The target was a Mut7-C RNAse domain-containing protein from Chloroflexota.

Target sequence: MKPKFIVDLNVGKLAKRLRMLGYDALFINGLDDNELVRIALKEGRVLLTRDTGILRRGVAFTGKIKVVLIEAENVREQLRQVVETLRLESGSDMFSLCLECNVPLIPREKEEVRDLVPPYVFRTQEQYVQCPGCNRIYWRGTHWQRMREELEQLLTPGNLFHNGENSASLRL

Starting binder sequence: MSREERLRLLRAFLRELEADENFRRLSRNRRKYFKELAREFYLGGVGGEEPDKALIAEFRRWMYRWIRAQ

This is the structural model for those sequences.
């Protein structure tokens, strides 16, 4: 069963990371706690937050919604906590969602994007997907490969020492 | 070309974009997209290779052409 998420403002960077793994992760700026809980309940979403006050609500206390209290401060460890707590899997769904809009990406034929991507990208990449909402185009370059490797290491228990090495490379 | 030199060129390019009238007329989302694309390109996230000066010049021409066509 593939969980869906709603992400509280205090952990908002998690939304993009979960979308990279292929998980539907809703983030709406300006929602109060009542609205967050209502959406989590109505749509069956796991609520990610640092706010312990949400745990005291009846629907959280009785288990009608799943709440994960995020303890780490940096987004990499926040993602690790979510992955480990919920035993998330990485599969062919990575980069299937727009990182900005949280909507499914659609395939585009290479010739359709000729003038819409940098020429070097067009010469070196064959597979493209596009967000129908914001029109951002994605392709699988070295940055994608490095992020995939980093995310796969988070999904492999006990593989802690690789995180630092890959993170340094990706920031170049 | 070293990572530090590429980062220096990127910062100069981003300052140049922020001063460009056509870039400033773009929506916030489009400005964000182009800046993120530039960062990815200059820092080696595109196509698997670190860009040299020729690829950077090509990228800059493409971006200005795209921006001005909007």

All structures and binding outcomes described here were computed rather than measured.

## Trial 1: Positions 32 and 43

The starting design, which served as the first baseline, received leucine in place of Lys32 and arginine in place of Leu43, both in helix 3. The variant ranked far worse and could not be placed reliably on the target. Lys32 had formed a salt bridge with target Glu100, whereas Leu43 had made no consistent contact. Losing the bridge was the likelier cause, although the two substitutions were not tested separately.

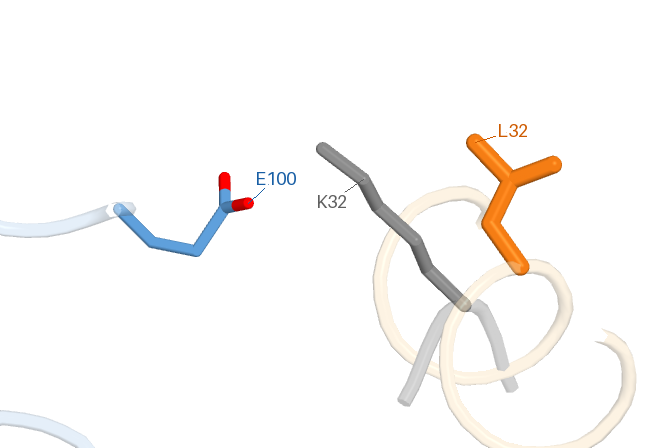
Leucine in place of binder Lys32 near target Glu100, with the old side chain in gray, the new one in orange and the target in blue. These views use one predicted model apiece and draw its polar contacts as dashes; a bond that most other predictions lack is treated as absent in the text.

## Trial 2: Position 62

Phenylalanine in place of Trp62, in helix 4, ranked better and became the baseline. Tryptophan had rested against target Val117, Pro118 and Pro119 and hydrogen-bonded to the Val117 backbone. Phenylalanine gave up that bond but kept the packing and extended it to target Leu116.

Elsewhere, binder Tyr33 gained a hydrogen bond to the backbone of target Ile137, and binder Phe59 met target Tyr120. The binder's Leu37, Val46 and Glu49 lost contacts with target Pro118, Val121 and Tyr120, respectively. The smaller ring may have let the binder settle more favorably against this nonpolar, proline-rich surface.

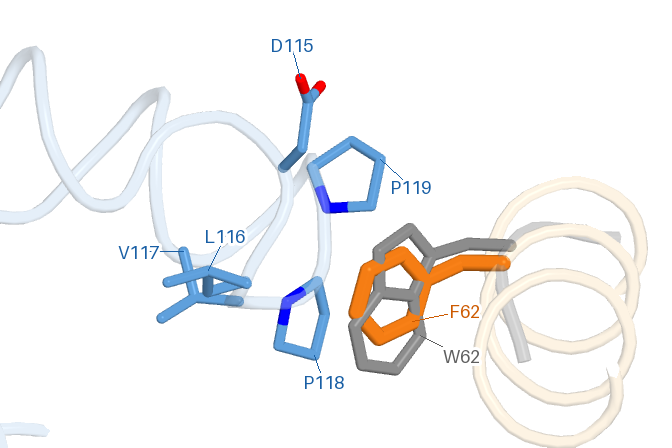
Phenylalanine in place of binder Trp62, with target Asp115 through Pro119.

## Trial 3: Position 22

With arginine in place of Asn22, in helix 2, the predicted effect was positive, and the substitution was carried forward. Neither side chain touched the target consistently, so direct contacts did not explain the gain. Arginine generally suits a helix better than asparagine does and may have supported the binder's own fold.

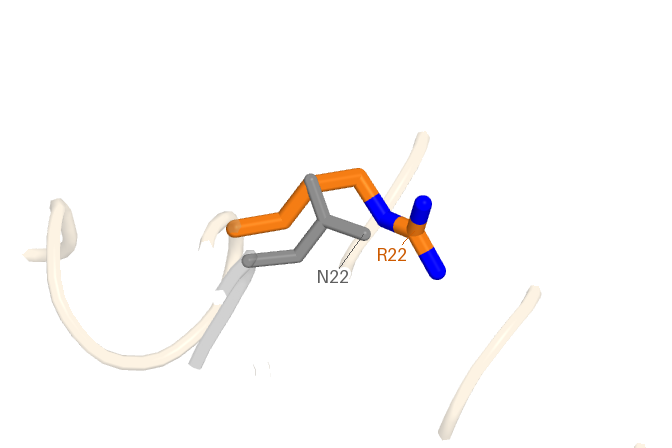
Arginine in place of binder Asn22, with no target residue near enough to be drawn.

## Trial 4: Position 62

Tryptophan in place of Phe62 ranked worse, and the baseline kept phenylalanine. The larger ring covered the same four target residues and hydrogen-bonded to the backbones of target Asp115 and Val117, while binder Leu55 gained contact with target Tyr120. However, the binder's Asn29, Arg30 and Tyr33 lost hydrogen bonds to target Arg136, Cys134 and Ile137, respectively. Extra bonds around one side chain apparently came at the expense of the fit along helix 3.

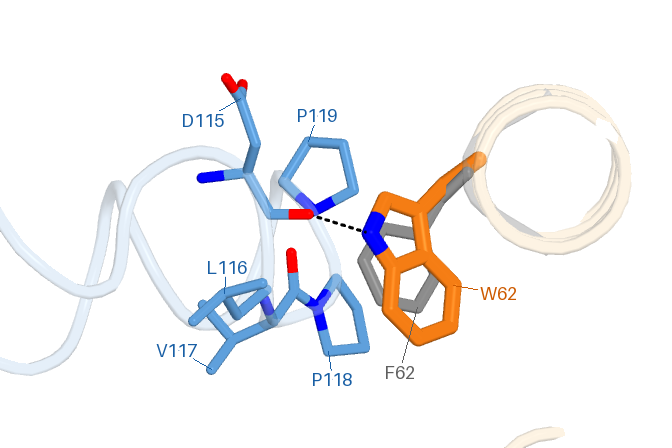
Tryptophan in place of binder Phe62 beside target Asp115 through Pro119, with the old binder superimposed on the new pose.

## Trial 5: Position 32

Phenylalanine in place of Lys32 had a strongly negative predicted effect and was discarded. No dependable binding arrangement emerged. Lysine had paired with target Glu100 despite the nearby positive charge of target Lys16, and an uncharged ring could not replace that pairing. Because this substitution was made alone, it strengthened the inference from trial 1 that the lysine mattered.

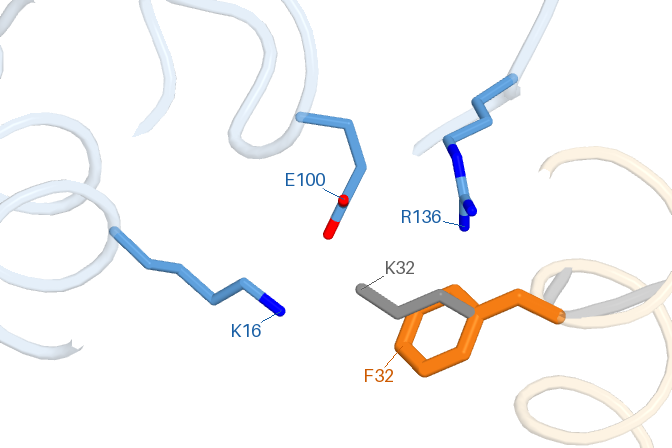
Phenylalanine in place of binder Lys32, superimposed on the earlier pose, with target Lys16, Glu100 and Arg136.

## Trial 6: Positions 49 and 62

Aspartate in place of Glu49, in the loop before helix 4, was combined with tryptophan in place of Phe62. The pair ranked worse and was not retained. Glu49 had lacked a lasting contact, whereas Asp49 hydrogen-bonded to target Tyr120. Trp62 bonded to the backbone of target Val117 but did not pack against target Leu116. Binder Leu37 gained packing against target Pro118, as did binder Val46 against target Val121 and Trp139.

The same three helix 3 hydrogen bonds disappeared as in trial 4. That recurrence pointed to tryptophan as the liability, although the separate effect of aspartate remained unknown.

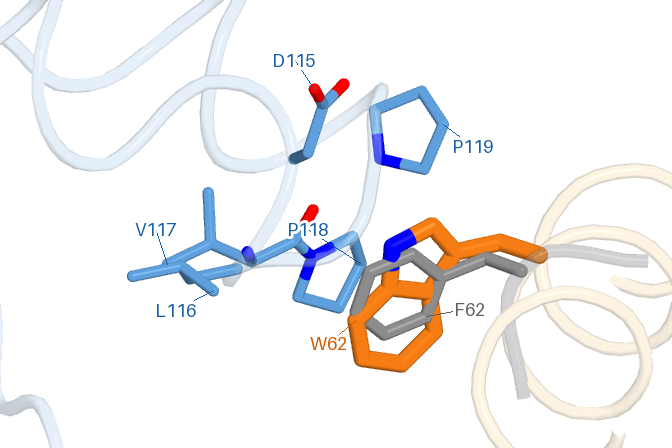
Tryptophan in place of binder Phe62, with target Asp115 through Pro119.

## Trial 7: Position 29

Aspartate in place of Asn29, in helix 3, left the ranking essentially unchanged, so the baseline stood. Asparagine had hydrogen-bonded to target Arg136 through both backbone and side chain, and aspartate formed a salt bridge with it instead. The two ways of engaging the arginine appeared roughly equivalent, perhaps because pairing charges also requires stripping water from them.

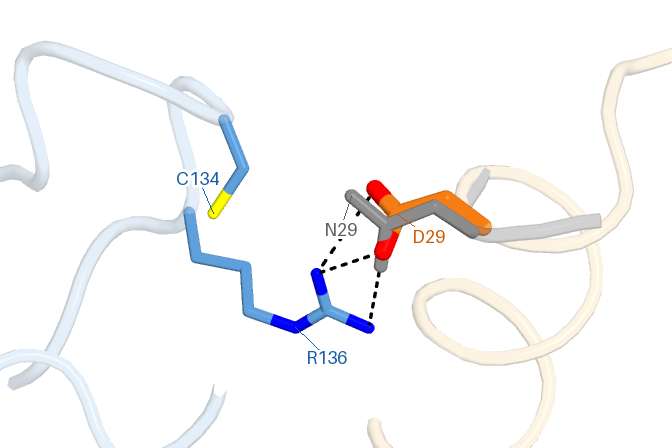
Aspartate in place of binder Asn29, with target Cys134 and Arg136.

## Trial 8: Position 62

The variant with histidine in place of Phe62 ranked far worse and was set aside. Its position on the target was too uncertain to assign contacts. Histidine is aromatic, but smaller and much more polar than phenylalanine, and it probably made a poor partner for the nonpolar target stretch from Leu116 to Pro119.

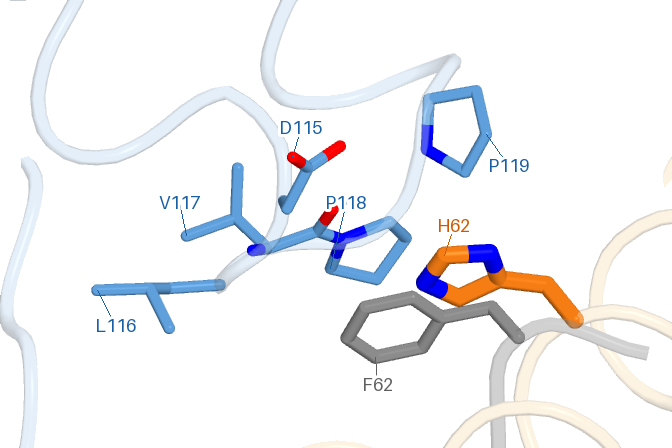
Histidine in place of binder Phe62, with target Asp115 through Pro119.

## Trial 9: Position 58

For tryptophan in place of Glu58, in helix 4, the predicted effect was strongly negative, and the baseline was kept. Glutamate had played two roles, lying against target Pro119 and forming a salt bridge with target Arg123. Tryptophan removed the charge and added considerable bulk. Without a reliable model of the complex, either change could have been responsible.

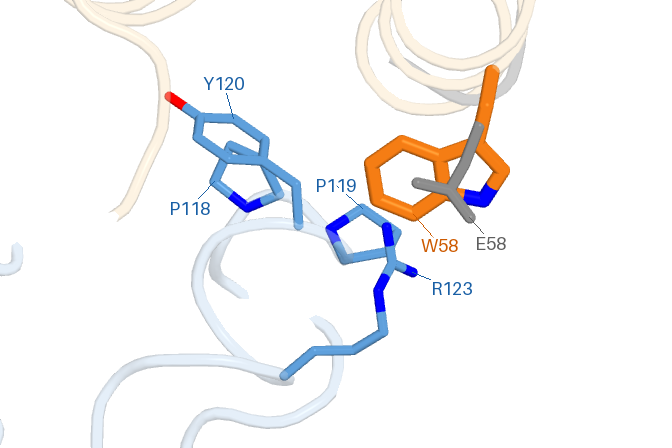
Tryptophan in place of binder Glu58, superimposed on the earlier pose, with target Pro118, Pro119, Tyr120 and Arg123.

## Trial 10: Position 58

Leucine in place of Glu58 ranked far worse and was dropped, having yielded no well-defined complex. Leucine is much closer to glutamate in size and could in principle have packed against target Pro119, but it offered no charge to target Arg123. Excess bulk alone therefore seemed an unlikely explanation for the sensitivity of this position.

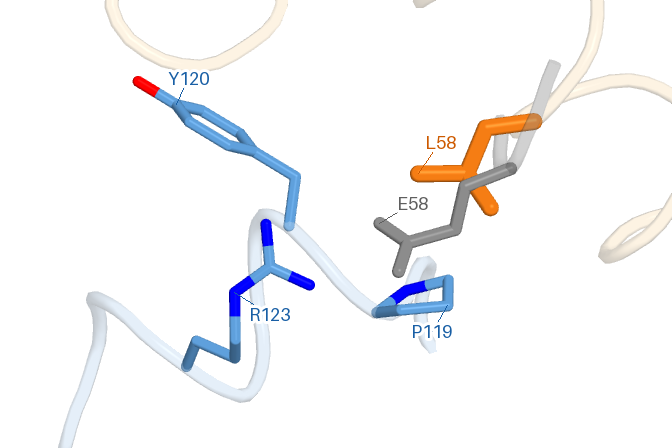
Leucine in place of binder Glu58, with target Pro119, Tyr120 and Arg123.

## Trial 11: Position 59

With leucine in place of Phe59, in helix 4, the design ranked far worse, so phenylalanine stayed. Its ring had lain against target Pro118 and Tyr120, whereas the variant had no clear placement. Hydrophobicity alone appeared insufficient, plausibly because a branched side chain lacks the broad, flat face that fits against proline and tyrosine rings.

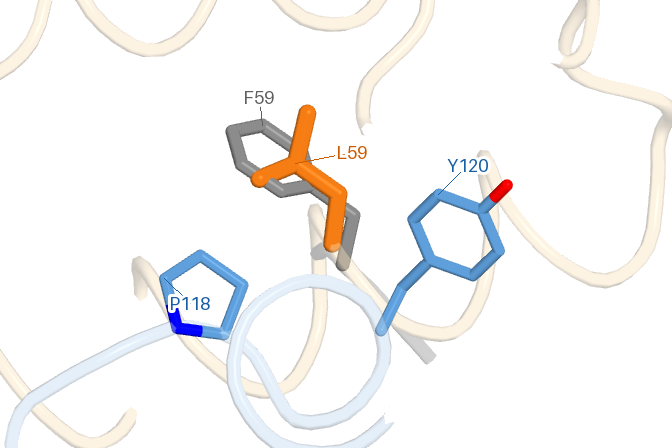
Leucine in place of binder Phe59, with target Pro118 and Tyr120.

## Trial 12: Positions 32 and 36

Glutamate in place of Lys32 was paired with histidine in place of Glu36, one turn further along helix 3. Their joint predicted effect was strongly negative, and neither was kept. Lys32 and Glu36 had formed salt bridges with target Glu100 and Arg136, respectively. The variant gave no trustworthy complex, but its chemistry suggested that both bridges were lost and that Glu32 would repel target Glu100. The share due to each substitution could not be determined.

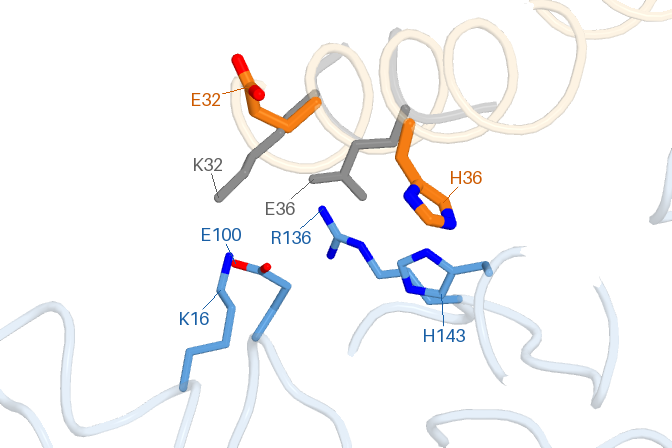
Glutamate in place of binder Lys32 and histidine in place of binder Glu36, with target Lys16, Glu100, Arg136 and His143.

## Trial 13: Positions 41 and 65

Tyrosine in place of Phe41, in helix 3, together with asparagine in place of Arg65, in helix 4, ranked worse and left the baseline unchanged. Tyr41 preserved the contact with target Tyr120 and added one with target Pro118. Arg65 had only grazed target Asp115, and Asn65 had no regular partner.

The binder also shifted. Its Leu37 and Val46 reached target Pro118 and Val121, and its Gly48 backbone bonded to target Thr142. Meanwhile, binder Arg30 lost its bond to the target Cys134 backbone, and binder Phe59 parted from target Tyr120. These losses may have outweighed the gains, but neither substitution could be singled out.

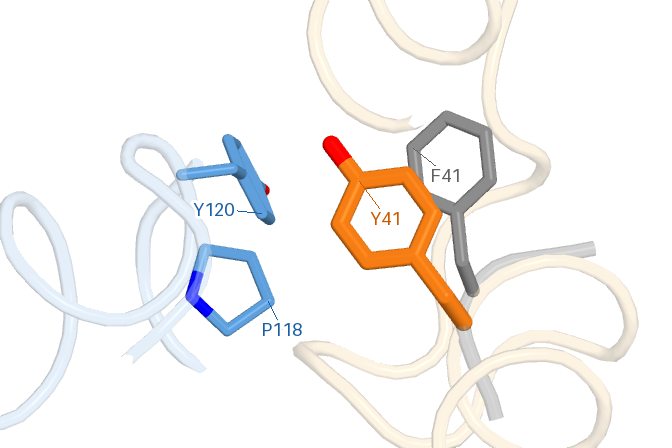
Tyrosine in place of binder Phe41, with target Pro118 and Tyr120.

## Trial 14: Position 58

Isoleucine in place of Glu58 had a large negative predicted effect and was rejected. The binding geometry was unresolved. Like leucine and tryptophan, isoleucine could not form a salt bridge with target Arg123, and its branching next to the backbone may also have suited the helix less well.

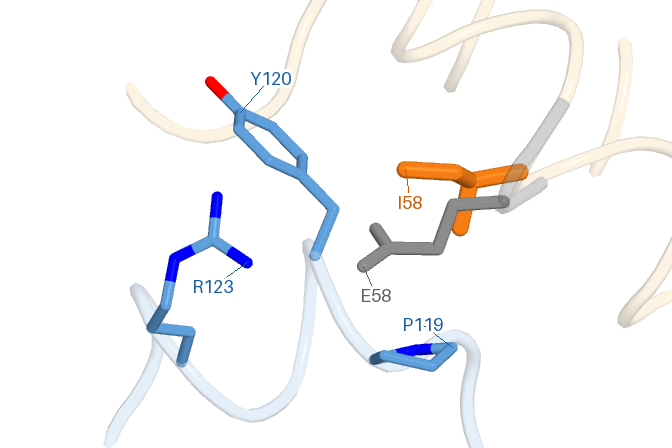
Isoleucine in place of binder Glu58, with target Pro119, Tyr120 and Arg123.

## Trial 15: Position 58

Aspartate in place of Glu58 ranked far worse, and glutamate remained. No reliable complex was predicted even though the negative charge was preserved. Being one methylene group shorter, aspartate may have been unable to reach target Arg123 while lying against target Pro119. Together, the four replacements suggested that this position required both charge and length.

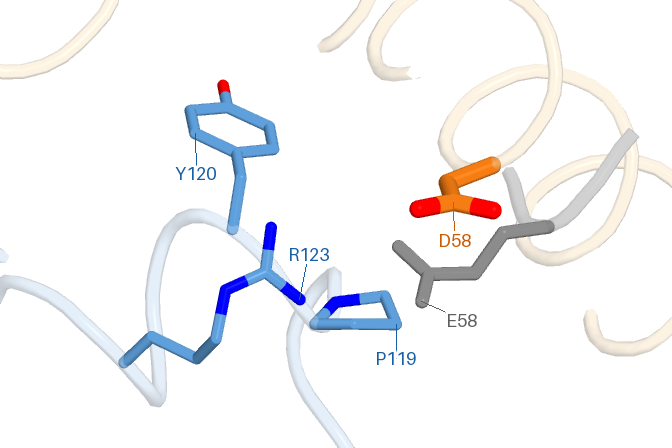
Aspartate in place of binder Glu58, with target Pro119, Tyr120 and Arg123.

## Trial 16: Positions 53 and 66

Helix 4 received proline in place of Lys53 and phenylalanine in place of Trp66. The variant ranked better, and both substitutions entered the baseline. Neither residue at position 53 engaged the target consistently, and Phe66 rested against target Leu116 as tryptophan had, so the contacts left the gain unexplained. Proline can favor the start of a helix, and the smaller ring may have fitted more easily, but neither contribution was isolated.

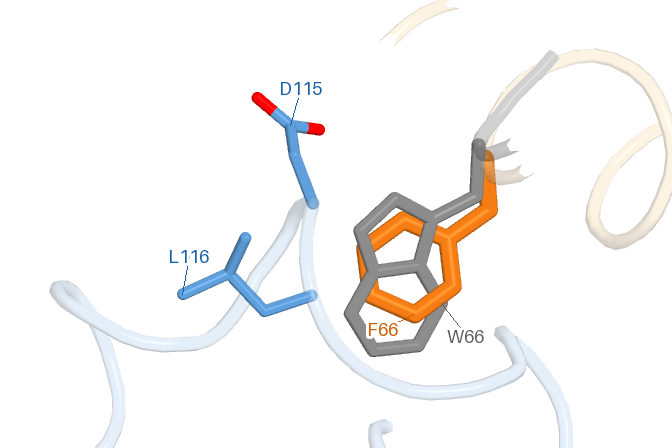
Phenylalanine in place of binder Trp66, with target Asp115 and Leu116.

## The resulting design

The best design carried Arg22, Pro53, Phe62 and Phe66. It ranked far better than the starting design, and its interface was predicted with confidence.

Final binder sequence: MSREERLRLLRAFLRELEADERFRRLSRNRRKYFKELAREFYLGGVGGEEPDPALIAEFRRFMYRFIRAQ

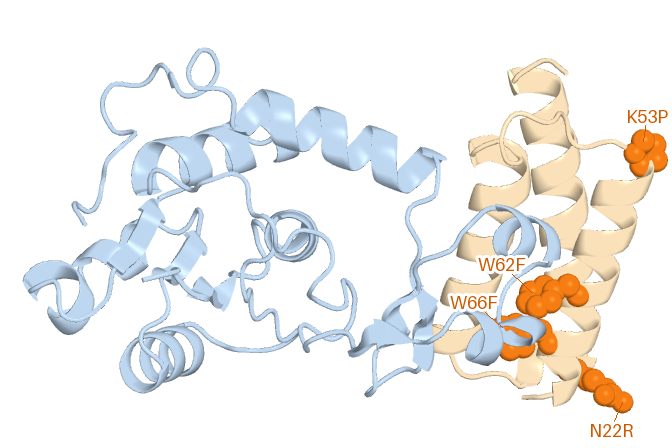
The final complex, with the target in pale blue, the binder in pale orange and the side chains that differ from the start as orange spheres.

The predictions favored a binder that covered the target stretch from Leu116 to Tyr120 with aromatic rings, supplied by its Phe41, Phe59, Phe62 and Phe66. The evidence was clearest at position 59, where phenylalanine outranked leucine, and at position 62, where it outranked both the larger tryptophan and the more polar histidine. Binder Leu37, Glu40 and Val46 added packing against target Trp139, His143 and Tyr120, respectively, but were never varied.

Around this patch, the predictions favored complementary charges with sufficient reach: binder Lys32 for target Glu100, binder Glu58 for target Arg123 and, on less direct evidence, binder Glu36 for target Arg136. They also appeared to favor keeping binder positions 29, 30 and 33 bonded to the target segment from Cys134 to Ile137, with either asparagine or aspartate serving at position 29. The changes to avoid were hydrophobic replacements for Lys32 or Glu58, a shorter acid at position 58, and substitutions that added local contacts while costing helix 3 its hydrogen bonds to the target.